Researcher: The target is 4-hydroxybenzoate synthetase from Mergibacter septicus: MLRKELELDYYRTWLQQDDWQREFSFLPQKIRVWLEEQNSLTAKLKLYFPELQVHLISEGWIKAEKINADGWLREVILKHRARKLVFAQTFIPEKTANSVAKPLLSIGAKPIGEWLFKQKLRREDLKWKQDPISGNYARKSRLKILGQPLEVSEMFFNLEDY

The starting minibinder is: DEEDEIIEILKFVIEQIKELLERFARKRRKGGEGSEEYAKKLIKYIIFYIKFIEKILKKYFKKNQ

The two are predicted to dock like this:
Amino acid sequence: MLRKELELDYYRTWLQQDDWQREFSFLPQKIRVWLEEQNSLTAKLKLYFPELQVHLISEGWIKAEKINADGWLREVILKHRARKLVFAQTFIPEKTANSVAKPLLSIGAKPIGEWLFKQKLRREDLKWKQDPISGNYARKSRLKILGQPLEVSEMFFNLEDY
Amino acid sequence: DEEDEIIEILKFVIEQIKELLERFARKRRKGGEGSEEYAKKLIKYIIFYIKFIEKILKKYFKKNQ
């Protein structure tokens, strides 16, 4: 119980740290194909990991001090059997959540990618980082649906072994 | 036991800080060869792990009130 809470706090704190970079050309190709995936990451994961499951960690309204706005935060862990693959955070600012992204508030444990990629969306920013100790990679995407922003962050567990 | 689990986690985080400090020292000994950006990254992660220790202690201290 306590160890799992602290692990989640580590993932959350690390994803909040602003040490992102936008240059992908130095990454090994096997890593780059995942971090630069422009379509549904969930769909791609299912091709490689057919028993992919979404485990809902938390969801709810929060106040994001860094952007001085309220929003909806959804956190999941994507697993294949007992293997954790991705810790993902989707932050939906209040205006977006009350308009174009309203259906996401009730999606629960269902994969967000299925709904998201049916929408007319535009990726505006994509950045990545790597923990120098664990070697784990993460990416952060800023997306817009009909001009309304949302943000998705994914921490990949042991991406080199996919 | 919860106290033992916290101690183990703190020891693990401290070992990460030690590793990052050793990498930083090696980078400094090479003298200007390495990128200043890499050294700044190592310091940023040392600070990250130190702040994470503070977070763990705050949770433990809060639970014991």

Modeller: Every structure and binding outcome here is predicted, not measured.

Researcher: The first variant changes the binder by E5D, V13I and Y45Q. Glu5 forms a salt bridge with target Arg3, and Val13 has no steady contact. Tyr45 lies against target Trp14, Asp19, Asp131 and Pro132, hydrogen-bonding to Trp14 and Asp19. How does it stack up against the start?

Modeller: Far behind in predicted binding, with no reliable placement on the target. Losing the well-connected tyrosine ring is the likeliest cause, though it is not isolated.

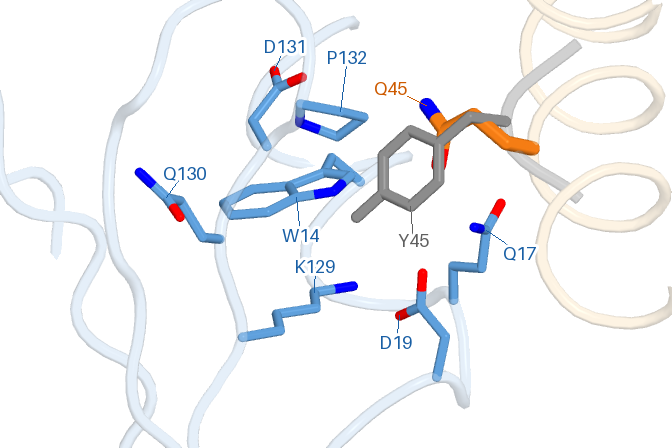
Y45Q near target Trp14, Asp19 and Pro132, with the old side chain gray, the new one orange and target residues blue. Each close-up shows one of several predicted models, with close polar atoms joined by dashes; only those that persist from model to model count as bonds in the text.

Researcher: Binder Lys41 grazes target Gln21 and Gln130, while Phe48 nestles among target Tyr10, Thr13, Trp14 and Gln17. What do K41N and F48A do to affinity?

Modeller: They lower predicted affinity sharply, and no dependable complex emerges. Alanine probably leaves the ring's space empty, although K41N may contribute.

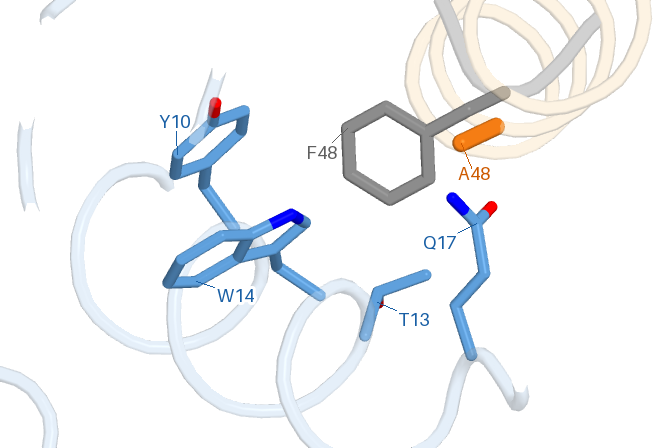
F48A laid onto the earlier pose, beside target Tyr10, Thr13, Trp14 and Gln17.

Researcher: Would E19R and K63R hurt the binder's grip? Glu19 rests on target Ile133, and Lys63, late in the second helix, has no steady partner.

Modeller: No, they should improve it, making this the best design so far. Arg63 gains a salt bridge to target Glu5, plausibly through its longer reach. Arg19 only brushes target Ile133, and binder Tyr49 loses its hydrogen bond to target Tyr10. Both changes carry forward.

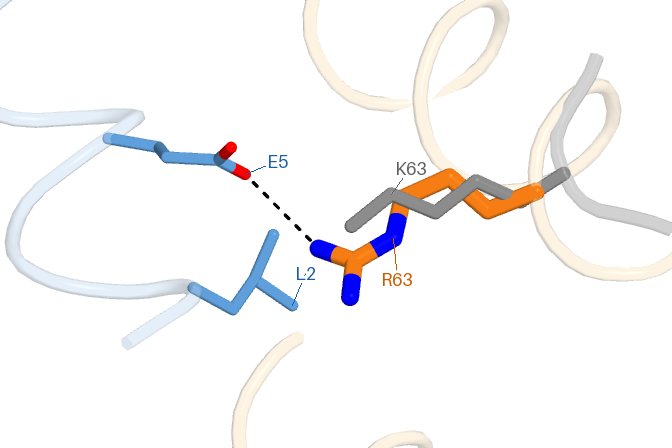
K63R beside target Leu2 and Glu5.

Researcher: How does E8D with Y45Q compare with the best design so far? Binder Glu8 makes no steady contact, while Tyr45 still bonds to target Trp14 and Asp19.

Modeller: It is predicted to fall far behind, with no settled binding position. Glutamine can form hydrogen bonds, but probably lacks the reach and flat surface needed here.

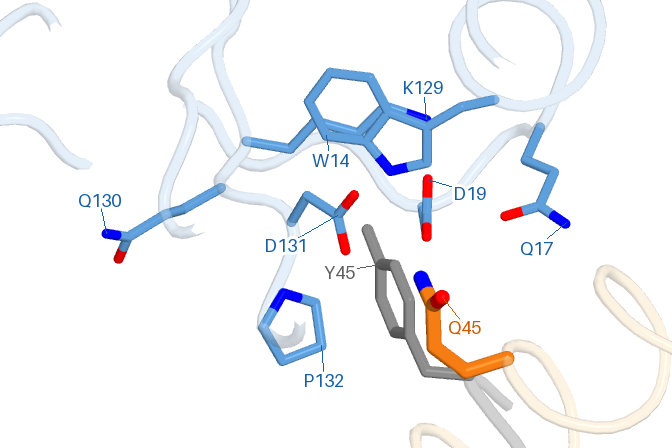
Y45Q among target Trp14, Asp19, Asp131 and Pro132.

Researcher: What does E5D with Y45Q do to affinity? Binder Glu5 now just skims target Leu2 and Arg3, and Tyr45 keeps its contacts.

Modeller: Computed affinity drops steeply, and the placement is uncertain. So this pair is damaging even without V13I, probably through the missing ring.

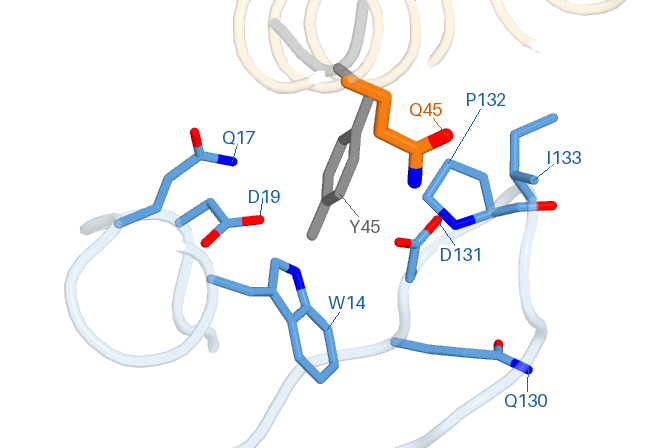
Y45Q laid onto the earlier pose, near target Trp14, Asp19 and Pro132.

Researcher: Binder Gln16 and Leu20 lean on target Ile133, and Lys41 hydrogen-bonds to the backbone of target Gln130. Would Q16H, L20I and K41R hurt the grip?

Modeller: Yes, they are expected to weaken it greatly. Yet each new residue keeps its predecessor's contact, so the contacts don't explain the loss.

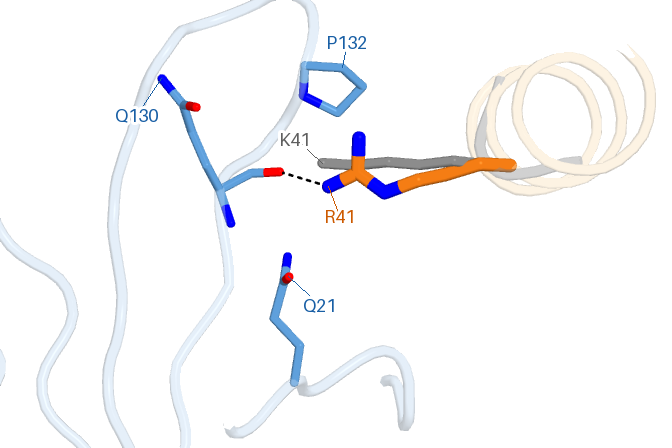
K41R near target Gln21, Gln130 and Pro132.

Researcher: Where do E2R, R19I and L20A leave binding? Binder Glu2 touches target Leu2, while Leu20 and, faintly, Arg19 meet target Ile133.

Modeller: Far behind the best design so far, by prediction, with no trustworthy arrangement. Alanine may cover that hydrophobic isoleucine poorly, and binder Arg2 may repel target Arg3, but the effects can't be separated.

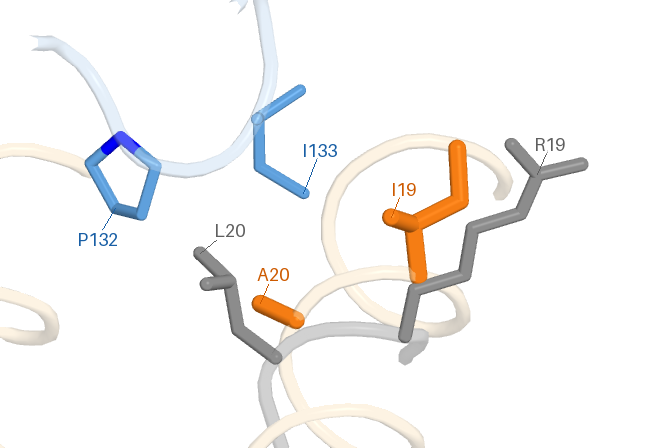
L20A and R19I laid onto the earlier pose, beside target Pro132 and Ile133.

Researcher: What happens to affinity with E2D and Y45Q? Binder Glu2 sits against target Leu2, and Tyr45 spans target Trp14 and Pro132.

Modeller: Predicted affinity falls heavily, and the binder finds no clear position. Suspicion again falls on removing the tyrosine.

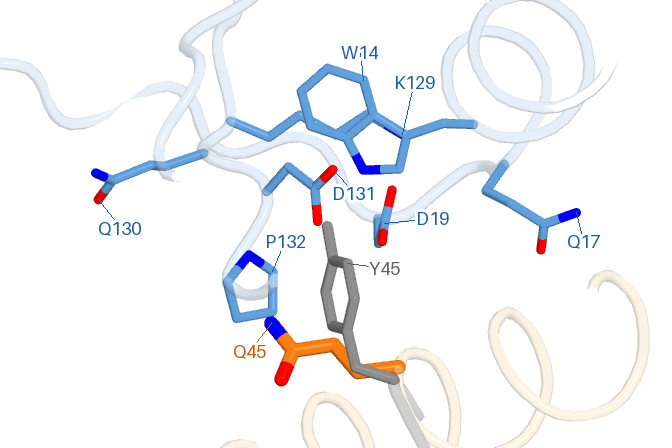
Y45Q beside target Trp14, Asp19 and Pro132.

Researcher: Would E2D, E5D and I56V loosen the grip? Binder Glu2 contacts target Leu2, Glu5 skims target Leu2 and Arg3, and Ile56 rests on target Leu6.

Modeller: No, the modelled grip improves, and all three join the best design so far. Asp2 and Val56 keep the old contacts, while Asp5 settles against target Leu2 and Arg3, hydrogen-bonding to the latter's backbone. Binder Tyr49 also regains its bond to target Tyr10. Shorter side chains may fit the target's first helix more snugly.

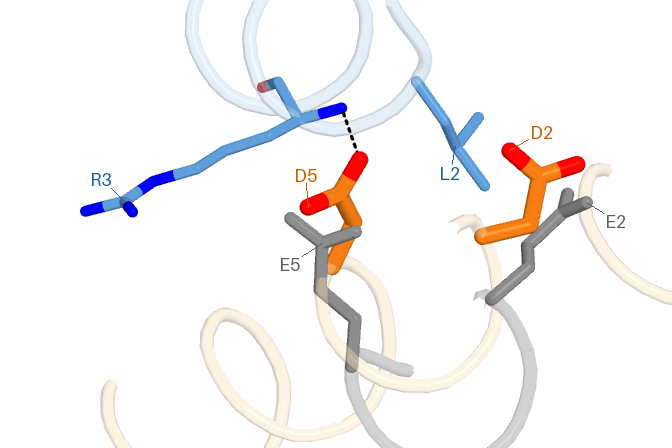
E5D and E2D beside target Leu2 and Arg3.

Researcher: Binder Ile6 touches target Leu2, Arg23 hydrogen-bonds to the backbone of target Pro132, and Tyr45 holds target Trp14 and Asp19. How do I6F, R23E and Y45Q stack up?

Modeller: Far behind in predicted binding. Phe6 reaches target Leu2 and Leu6, but Glu23 loses the backbone bond and Gln45 merely grazes target Pro132. Losses around that loop and target Trp14 probably outweigh gains elsewhere.

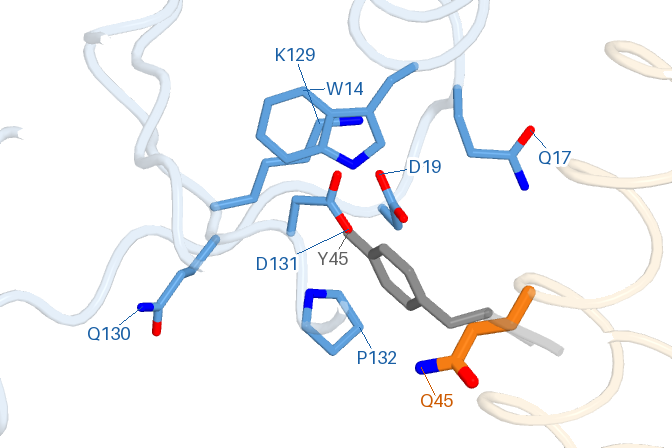
Y45Q near target Trp14, Asp19, Asp131 and Pro132.

Researcher: What does I9V alone do to affinity? Ile9, in the binder's first helix, lies against target Leu6.

Modeller: It raises predicted affinity and enters the best design so far. Val9 keeps that contact, and binder Asp5 gains a hydrogen bond to the backbone of target Leu2, although binder Ile6 slips off that leucine. Trimming a methyl group may let the helix seat better.

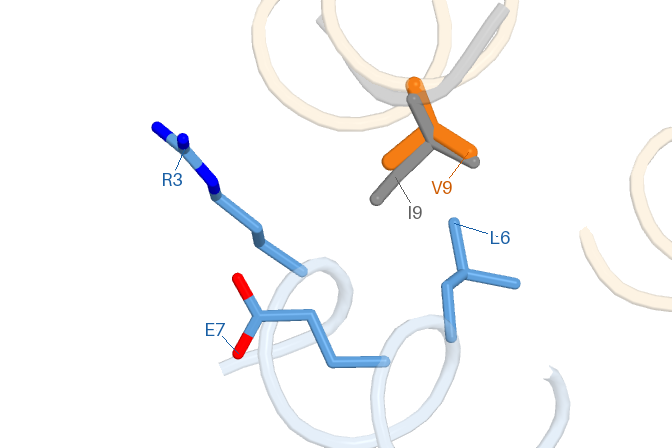
I9V beside target Arg3, Leu6 and Glu7.

Researcher: Would E15K and Y38E hurt the grip? Binder Glu15 has no steady partner, and Tyr38 only brushes target Pro132.

Modeller: Yes, severely, in the prediction. Neither new residue holds a contact, and hydrogen bonds to the target backbone at Leu2 and Gln130 disappear. The harm may be indirect.

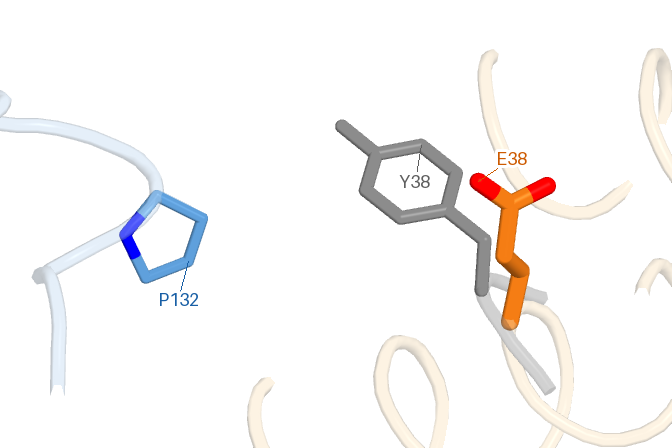
Y38E near target Pro132.

Researcher: How do I6F, R28I and Y49L compare? Binder Ile6 grazes target Leu6, and Arg28 makes no steady contact. Tyr49 rests on target Tyr10 and hydrogen-bonds to it and to target Asp131.

Modeller: They are predicted to trail the best design so far. Phe6 lies against target Leu2 and Leu6, Ile28 stays unengaged, and Leu49 only skims target Tyr10 and Ile133. Losing the tyrosine hydroxyl probably matters, as may the loss of binder Asp5's bonds to the target backbone.

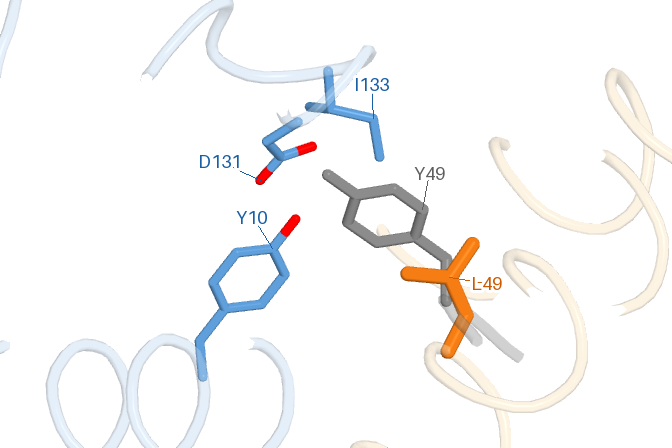
Y49L beside target Tyr10, Asp131 and Ile133.

Researcher: What does Y38E do to affinity by itself, given binder Tyr38's faint contact with target Pro132?

Modeller: It lowers computed affinity sharply, even without E15K. Glu38 has no steady contact, and binder Arg19 again leaves target Ile133. The local contacts explain little; perhaps a negative charge is unwelcome near the target's Asp19 and Asp131.

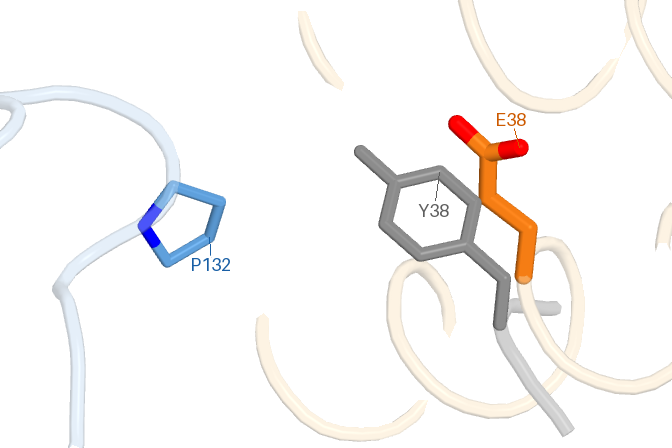
Y38E beside target Pro132.

Researcher: Would L42M, Y45I and R63E weaken the grip? Binder Leu42 and Tyr45 both meet target Pro132, Tyr45 bonds to target Trp14 and Asp19, and Arg63 pairs with target Glu5.

Modeller: Yes, a large loss is predicted, with no reliable complex. Isoleucine cannot supply tyrosine's hydrogen bonds, and Glu63 would face a like charge, so either could contribute.

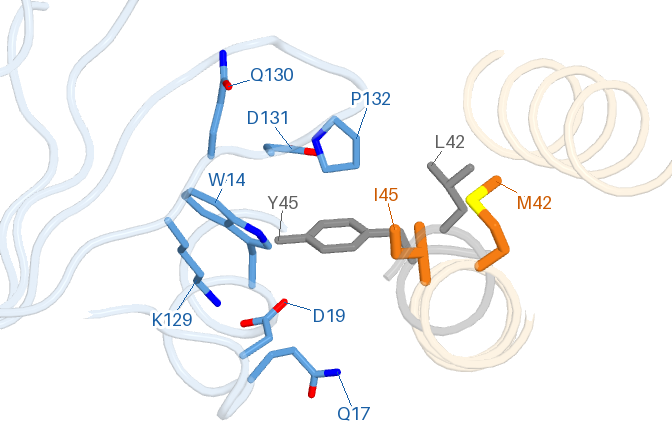
Y45I and L42M near target Trp14, Asp19 and Pro132.

Researcher: Binder Gln16 lightly touches target Ile133 and Ser134, and Lys55 hydrogen-bonds to target Thr13. Where does Q16T with K55Y stand?

Modeller: Far behind in modelled binding. Thr16 rests on target Ile133, while Tyr55 trades target Thr13 for packing and a hydrogen bond with target Asp9. Removing a positive charge beside that aspartate may be costly, and binder Lys41 also loses hold of target Gln130 and Pro132.

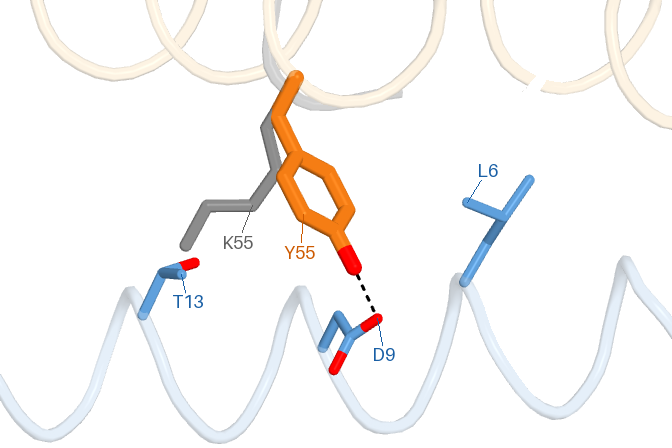
K55Y beside target Leu6, Asp9 and Thr13.

Researcher: What do D2A, F52L and K59Q do to affinity? Binder Asp2 touches target Leu2, Phe52 covers target Asp9 and Tyr10, and Lys59 forms salt bridges with target Glu5 and Asp9.

Modeller: Predicted affinity plunges, and the placement becomes uncertain. Losing aromatic packing and charge pairing together is a plausible reason.

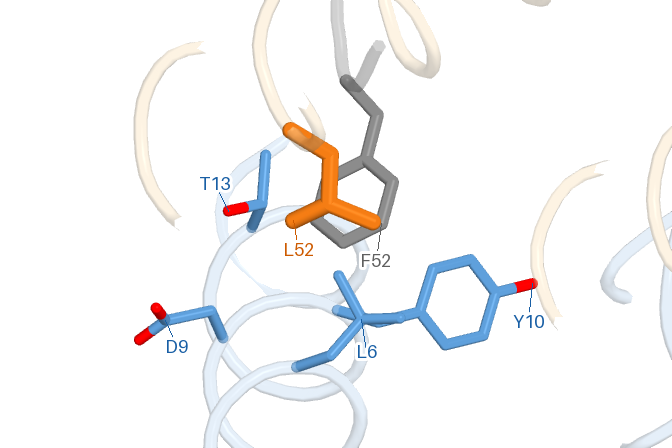
F52L among target Leu6, Asp9, Tyr10 and Thr13.

Researcher: Would E8D, Y45Q and K55Y hurt the grip? Binder Glu8 now forms a salt bridge with target Arg3, Tyr45 bonds to target Trp14 and Asp19, and Lys55 to target Thr13.

Modeller: Yes, binding is expected to be far weaker, with no dependable pose. Each change disturbs a polar contact, so the blame may be shared.

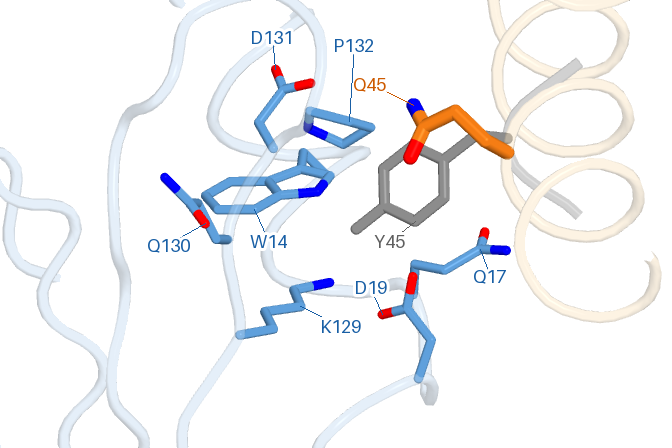
Y45Q among target Trp14, Asp19 and Pro132.

Researcher: How do just E8D and K55Y stack up, replacing those same partners of target Arg3 and Thr13?

Modeller: Far behind in predicted binding, even with binder Tyr45 intact. Asp8 scarcely reaches target Arg3, probably being too short for the salt bridge. Tyr55 again shifts to target Asp9, and binder Lys41 again lets go of target Gln130 and Pro132.

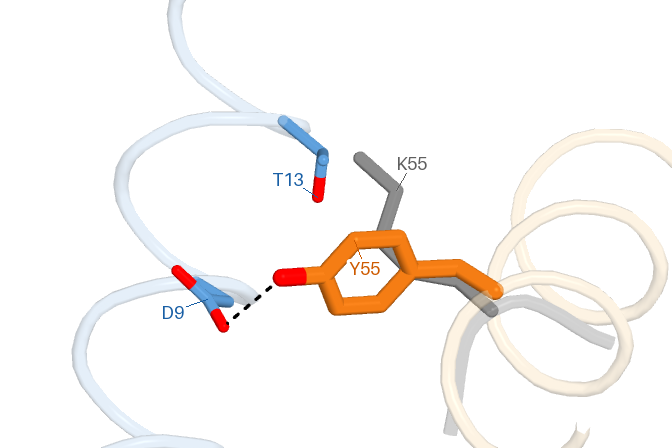
K55Y beside target Asp9 and Thr13.

Researcher: Which design is best overall?

Modeller: The one carrying E2D, E5D, I9V, E19R, I56V and K63R, predicted to bind far better than the start: DDEDDIIEVLKFVIEQIKRLLERFARKRRKGGEGSEEYAKKLIKYIIFYIKFIEKVLKKYFKRNQ

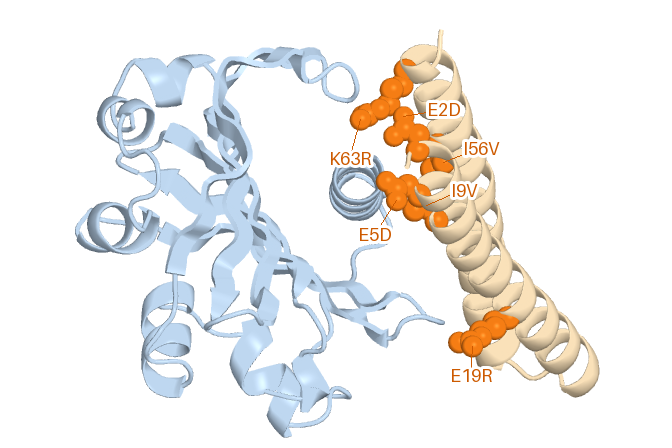
The final complex, with the target pale blue, the binder pale orange and side chains that differ from the start as orange spheres.

Researcher: What does this target want from a binder?

Modeller: The predictions favor an aromatic core on the binder's second helix: Tyr45 bonding to target Trp14 and Asp19, Tyr49 to target Tyr10 and Asp131, and Phe48 and Phe52 packed around target Tyr10. Further along, they favor positive side chains, with Lys55 at target Thr13, and Lys59 and Arg63 at the acidic patch of target Glu5 and Asp9.

Against target Leu2, Arg3 and Leu6, they favor the binder's compact Asp2, Asp5, Val9 and Val56, alongside the longer Glu8. The target stretch from Gln130 to Ile133 suits hydrophobic packing from binder Leu20 and Leu42, and hydrogen bonds to its backbone from binder Arg23 and Lys41.

They argue against stripping the aromatic rings, removing those positive charges, or putting glutamate at binder position 38. Only I9V and Y38E appear alone, so the other preferences are inferred from combined changes.